# Fitting a helical minibinder to a DUF501 protein

How do you fit two helices against a surface that mixes positive charges, small hydroxyl groups, and loops rich in glycine and proline? Covering a polar group strips it of water, a cost that new contacts must repay. This is the problem posed by our target, a bacterial DUF501 domain-containing protein.

Target sequence: MDDADRNRVAELLGRTPEGAFEVVVRDPADDPVGTPVVIRNHPLLDDGRPMPTRFWLVGDDLRSRVGTLESTGGVRAAEAACDPAELAAAHDRYARERDAAIPADHDGHRPSGGVGGTRLGVKCLHAHYAWFLAGGDDPVGRWVHERLKRERPDSEPGDDEEATGG

Starting 74-residue minibinder: NEFIENMKNLLQHAEDLIKDLIEEYKEFIRKLENGEGKVKDVIYDFKFDLAEFFAIMELVIEQMIKEIKEYLAQ

This is the structural model for those sequences.
């Protein structure tokens, strides 16, 4: 993580992150480096406290589009569209990936739960889609992706993602 | 009307999150009362649930504000 990314992500989030993170998805359309879209948080904060959210959607355009999807009933729709067993397995994969990043000799408190802190159901689309964009096998993230592709069928979400004023 | 329907959906989402938090709080209290696990771990697990609740609720509120701004700009 470099200082430019830290500053850009803090600006996008409206707050300074308390832990280390890595930008894992960028929108290359508006500069050579690419604007951050998804960050992956270290599972421990700088003081050793657990970080609850592994992947965060920070890109303005996708955050806004996912928010609109939530306002049209997307959270319940996505949960209803996904097989409960597949969703539970996705939460388990998320938790396992996060826990594998904790040093083996860590003897402090550890994060629990899956996406959004739950093992069942869907609490928000933003966390699921952030993980999907980062390469996660998440049926909810895939559902979101397909819905956003219908809005822009000539390109995939994130391929030409640019910060546009909302 | 679309604005009203969107605000109702966001209210439903907020209600679902609050219901989940209440169930998490009940489980937290039950674990403390029954002496299940280390007290520090039980407390920290609920602090995680609370932190996740606030993070997600902030997104819901941001979207409500965005819906209101879009409606007023028409």
């Amino acid at each position: 993580m470099d200082d430019a990314d830290r500053n850009r992500v803090a600006e996008l989030l409206g707050r300074t992150p308390e832990g280390a993170f890595e930008v894992v998805v960028r929108d290359p359309a508006d500069d050579p480096v690419g604007t951050p879209v998804v960050i992956r948080n270290h599972p421990l904060l700088d003081d050793g406290r657990p970080m609850p959210t592994r992947f965060w959607l920070v890109g303005d355009d996708l955050r806004s589009r996912v928010g609109t999807l939530e306002s049209t009933g997307g959270v319940r729709a996505a949960e209803a569209a996904c097989d409960p067993a597949e969703l539970a397995a996705a939460h388990d994969r998320y938790a396992r990936e996060r826990d594998a990043a904790i040093p083996a000799d860590h003897d402090g408190h550890r994060p629990s739960g899956g996406v959004g802190g739950t093992r069942l159901g869907v609490k928000c689309l933003h966390a699921h889609y952030a993980w999907f964009l980062a390469g996660g096998d998440d049926p909810v993230g895939r559902w979101v992706h397909e819905r956003l592709k219908r809005e822009r069928p000539d390109s995939e979400p994130g391929d030409d993602e640019e910060a546009t004023g909302g | 009307n679309e604005f009203i329907e969107n605000m109702k959906n966001l209210l439903q989402h907020a209600e679902d999150l609050i219901k989940d938090l209440i169930e998490e709080y009940k489980e937290f209290i039950r674990k403390l009362e029954n002496g299940e696990g280390k007290v520090k771990d039980v407390i920290y697990d609920f602090k995680f649930d609370l932190a996740e609740f606030f993070a997600i609720m902030e997104l819901v509120i941001e979207q409500m504000i965005k819906e209101i701004k879009e409606y007023l700009a028409q």

All structures here are computed, so every binding effect is a prediction rather than a measurement. Each design edits the baseline, meaning the best binder so far.

## 1. E5D and D49Y

Problem: Binder E5, in helix 1, grazes target S71, while D49, in helix 2, grazes target G117. Does the E5D/D49Y design improve predicted binding?

Solution: Yes, greatly, and it becomes the baseline. Both new residues only brush the target, but binder D20 replaces E24 as the salt-bridge partner of target K123, and binder Q63 gains hydrogen bonds. The benefit may be indirect, and neither edit can claim it alone.

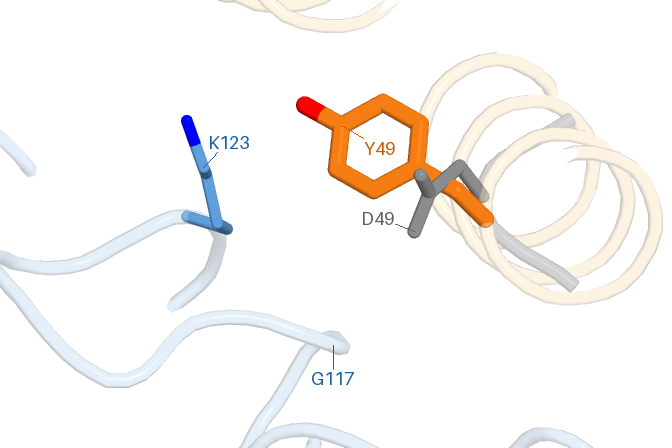
D49Y beside target G117 and K123, with the old side chain gray, the new one orange and target residues blue. Here and below, any dashes link polar atoms that lie close in one sampled model; the text follows the consensus of the predictions, so the two can differ.

## 2. I56A and K66Y

Problem: In helix 2, I56 nestles against target G116, K123 and C124, and K66 hydrogen-bonds to target S64 and T68. Does I56A/K66Y hold on more tightly?

Solution: Seemingly not; its predicted grip loosens sharply. Both replacements make only glancing contact. Alanine is probably too short to fill the space, and tyrosine does not reproduce lysine's hydrogen bonds.

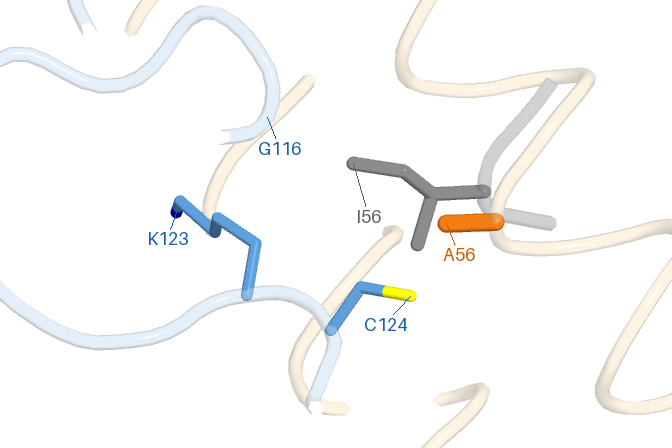
I56A beside target G116, K123 and C124.

## 3. I56L and E62Y

Problem: Along helix 2 from that same packed I56, E62 forms a salt bridge with target R63. Would I56L/E62Y bind any differently from the baseline?

Solution: Yes, far more weakly in the prediction. Leucine keeps target K123 and C124 but misses G116, and tyrosine finds no lasting partner. Altered branching and the lost charge pair may both contribute.

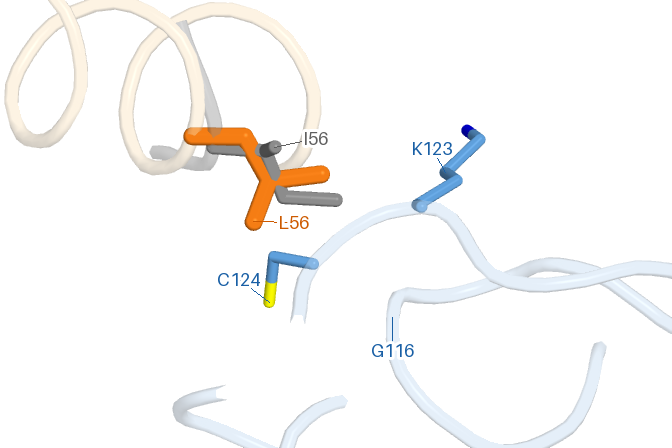
I56L beside target G116, K123 and C124.

## 4. D5E and D20K

Problem: In helix 1, D5 skims target S71 and D20 pairs with target K123. Does D5E/D20K represent an improvement?

Solution: No, a predicted regression. E5 remains peripheral, and K20 trades the salt bridge for a hydrogen bond to the backbone of target V122. Placing lysine near lysine is plausibly repulsive.

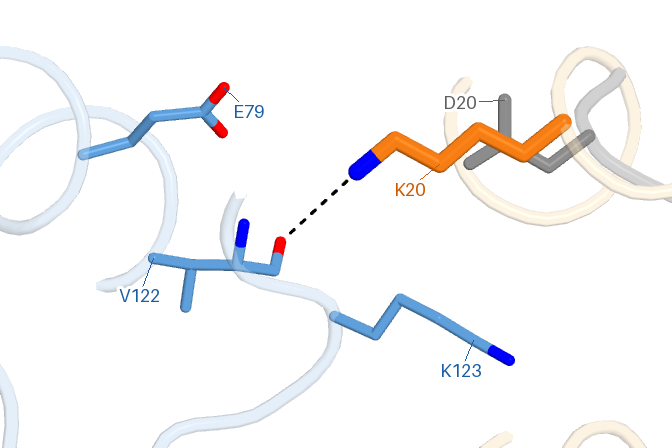
D20K beside target E79, V122 and K123.

## 5. Q12E and L59H

Problem: Q12 in helix 1 rests against target R76, and L59 in helix 2 against target H126. Does Q12E/L59H grip more tightly?

Solution: Seemingly not; the modelled hold is much looser. E12 gains a salt bridge to target R76, and H59 hydrogen-bonds to target E70 and H126. However, binder E58 and E62 lose their bridges to target R15 and R63. The new bonds may not repay those losses and the cost of burying histidine.

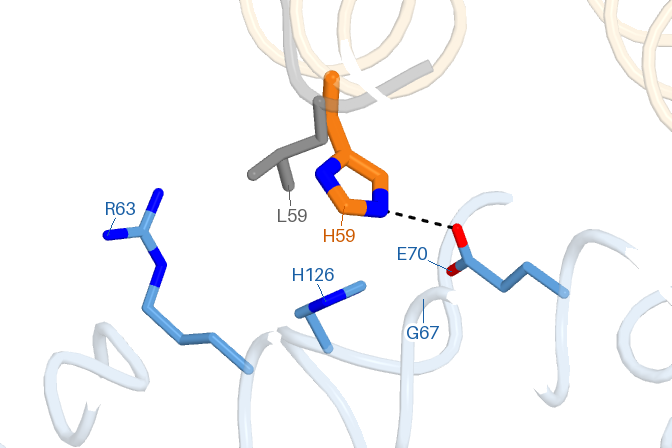
L59H among target R63, G67, E70 and H126.

## 6. L10M and L17G

Problem: In helix 1, L10 touches target S71 and L17 lies against target K123. Would L10M/L17G change binding?

Solution: Yes, it is predicted to be far weaker. Methionine adds contact with target E70, but glycine lets go of target K123, whose backbone also loses its bond to binder H13. Glycine removes a nonpolar surface and may loosen the helix.

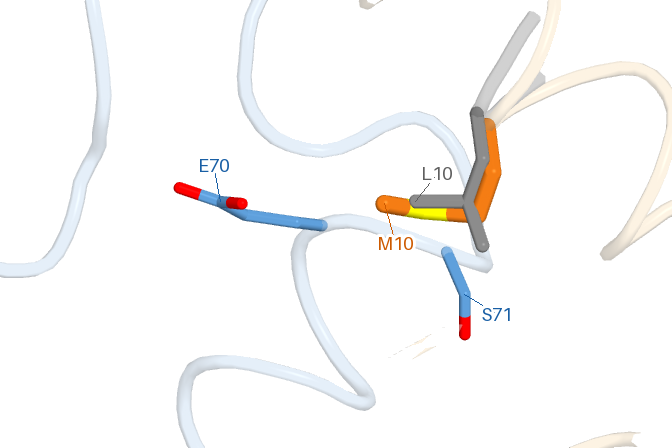
L10M beside target E70 and S71.

## 7. L17E and Y44T

Problem: Binder L17 supports target K123, while Y44 in helix 2 leans on target H109. Does L17E/Y44T improve binding?

Solution: No, computed binding declines. E17 forms a salt bridge with target K123 and T44 still meets target H109, but binder D20 and F48 lose some packing. Lysine's hydrocarbon stem may prefer a leucine neighbor, though threonine could share the blame.

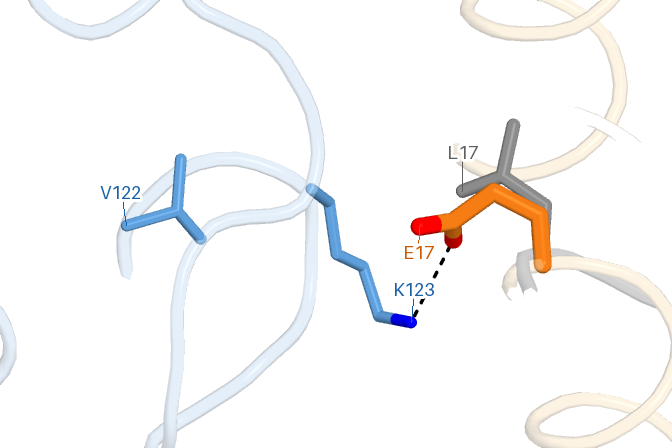
L17E beside target V122 and K123.

## 8. I56P

Problem: Return to binder I56, seated against target G116, K123 and C124. Does I56P alone hold on more tightly?

Solution: Seemingly not; its predicted grip loosens. Of those partners, proline retains only C124. It offers less reach and lacks the backbone hydrogen that a helix uses, so both packing and helix shape probably suffer.

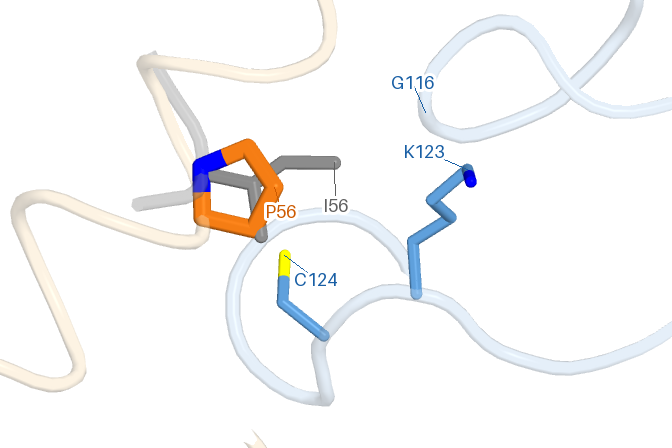
I56P beside target G116, K123 and C124.

## 9. N9K and L59Y

Problem: N9 in helix 1 hydrogen-bonds to the backbone of target S71 and touches target G73, while binder L59 meets target H126. Would N9K/L59Y bind differently?

Solution: Yes, much more weakly, as modelled. K9 merely contacts target T72. Y59 bonds to the backbone of target R63 and G67, while binder Q63 loses its own bond to that glycine. The bulky ring may disturb its neighbors, and losing asparagine's bond may add to the cost.

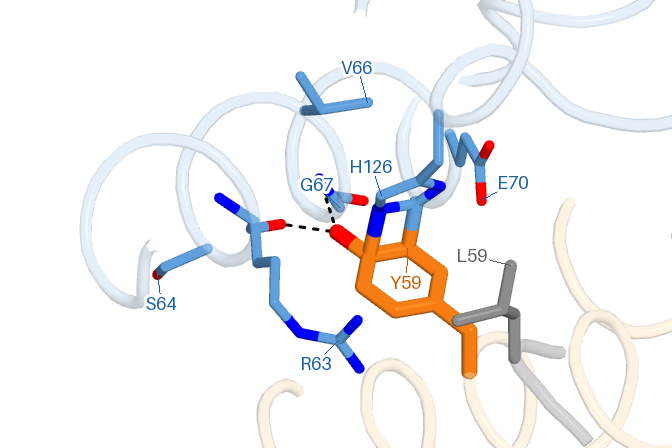
L59Y among target R63, G67, E70 and H126.

## 10. F48D

Problem: F48 in helix 2 spreads across target loop residues P50, M51, P52, P111 and S112. Does F48D represent an improvement?

Solution: Yes, a predicted improvement, and the edit joins the baseline. Aspartate still touches target P50 and P52 and hydrogen-bonds to target H109, while binder D45 gains a bond to target S112. These loops seem to reward polar partners over broad aromatic coverage.

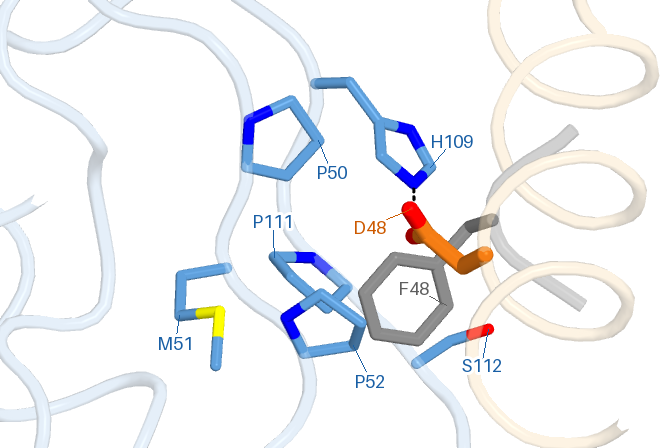
F48D among target P50, M51, P52, H109, P111 and S112.

## 11. L17M and E52F

Problem: Binder L17 contacts target K123. E52 in helix 2 sits among target P52, G116 and G117, hydrogen-bonding to the backbone and side chain of target T53. Does L17M/E52F hold on more tightly?

Solution: Seemingly not; the computed grip weakens greatly. Methionine preserves its contact, while phenylalanine lies against target G116, G117, T118 and K123. The ring cannot replace glutamate's hydrogen bonds, which is the likelier source of the loss.

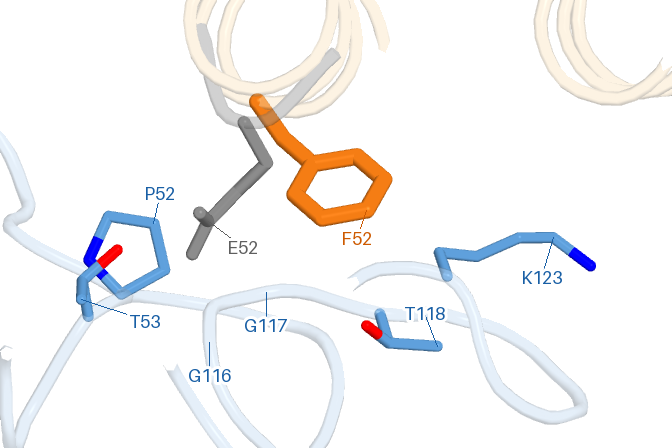
E52F among target P52, T53, G116, G117, T118 and K123.

## 12. D41Q and E67H

Problem: Toward opposite ends of helix 2, D41 hydrogen-bonds to target H109 and E67 to target S71. Would D41Q/E67H bind any differently?

Solution: No, predicted binding is essentially unchanged, and the baseline stays. Both replacements keep those bonds, and Q41 adds one to the backbone of target R110. Negative charge appears dispensable at these positions.

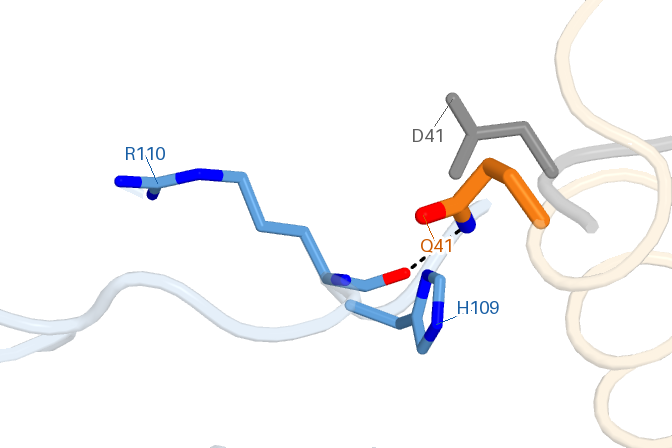
D41Q beside target H109 and R110.

## 13. E27K and V39P

Problem: Neither E27 in helix 1 nor V39 in helix 2 touches the target consistently. Does E27K/V39P improve binding?

Solution: No; predicted binding is neither better nor worse, so the edits are dropped. Both positions stay off the interface. Proline is probably tolerated because it sits near the start of its helix.

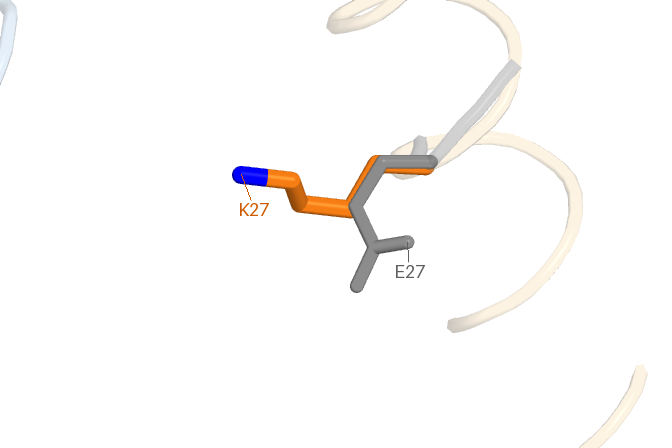
E27K, with no target residue near enough to draw.

## 14. D16E and E67P

Problem: D16 in helix 1 forms a salt bridge with target R76, and binder E67 bonds to target S71. Does D16E/E67P grip more tightly?

Solution: Seemingly not; the modelled grip is far looser. E16 only grazes the arginine despite keeping its charge, and P67 loses steady contact. Extra length may spoil the charge pair, while proline may distort helix 2.

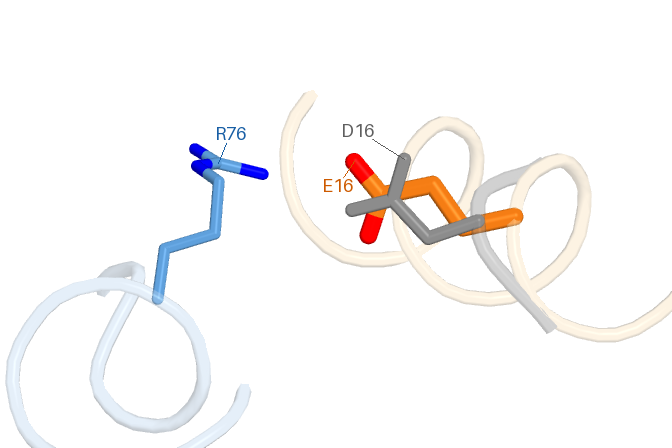
D16E beside target R76.

## 15. D41S and Y44S

Problem: Early in helix 2, D41 bonds to target H109, and Y44 rests on target P50 and H109. Would D41S/Y44S bind differently from the baseline?

Solution: Yes, more strongly by prediction, and both edits carry forward. The serines stay in contact with target H109, binder D48 switches its hydrogen bonding to target S112, and binder A55 meets target W56. Smaller side chains may let the helix settle, but design 12 shows similar shifts without benefit, so contacts do not fully explain the gain.

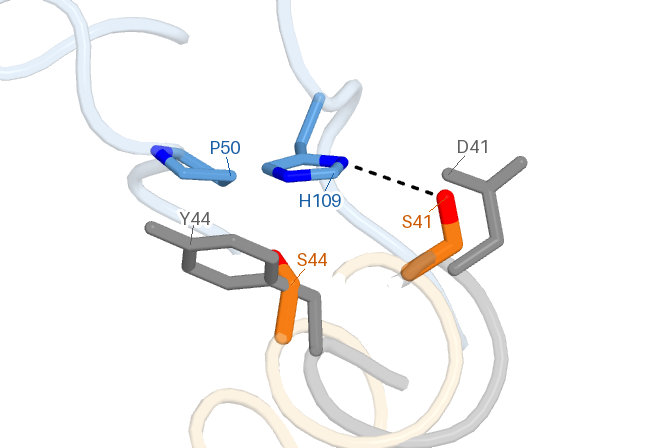
Y44S and D41S beside target P50 and H109.

## 16. I56L and E67K

Problem: Binder I56 still lies against target G116, K123 and C124, and binder E67 still bonds to target S71. Does I56L/E67K represent an improvement?

Solution: No, a predicted regression. Leucine keeps those neighbors and adds target W56. K67 bonds to target T68 instead, and binder K66 loses its bond there. The lysines may compete, or leucine may fit less well, as design 3 also suggests.

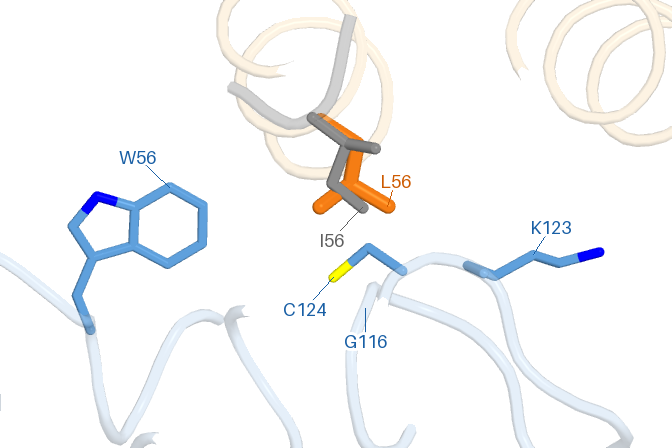
I56L among target W56, G116, K123 and C124.

## What this target wants

Design 15 is the overall best, predicted to bind far better than the start, with a confidently modelled interface. It carries E5D, D41S, Y44S, F48D and D49Y.

Final sequence: NEFIDNMKNLLQHAEDLIKDLIEEYKEFIRKLENGEGKVKSVISDFKDYLAEFFAIMELVIEQMIKEIKEYLAQ

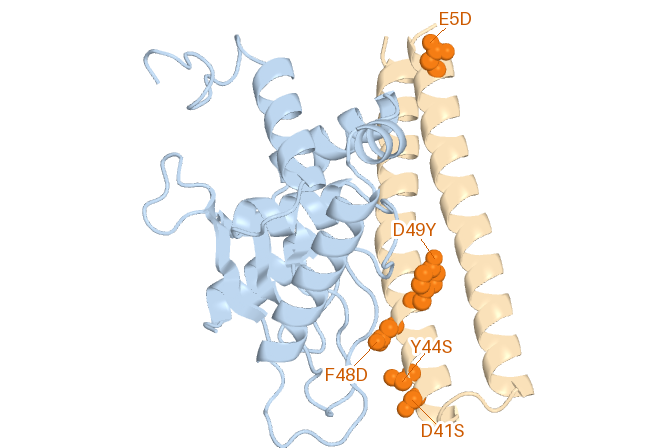
The final complex, with the target pale blue, the binder pale orange and side chains changed from the start as orange spheres.

On binder helix 1, the predictions favor N9 and H13 as hydrogen-bond partners for the target's backbone, short acids at 16 and 20 facing target R76 and K123, and nonpolar L17 alongside that lysine.

On helix 2, they favor small polar residues at 41, 44 and 48, near target H109 and S112. In the middle, they favor Y49 by target G117, E52 bonded to target T53, and aliphatic I56 and L59 against target C124 and H126. Farther along, acidic E62 pairs with target R63, while K66 and E67 supply partners for the target's hydroxyl groups.

Most edits come in pairs, so these preferences are largely inferred. Still, the predictions argue against glycine or proline within the contacting stretches of helix, against aromatic rings at binder positions 52, 59, 62 and 66, and against a positive charge at 20.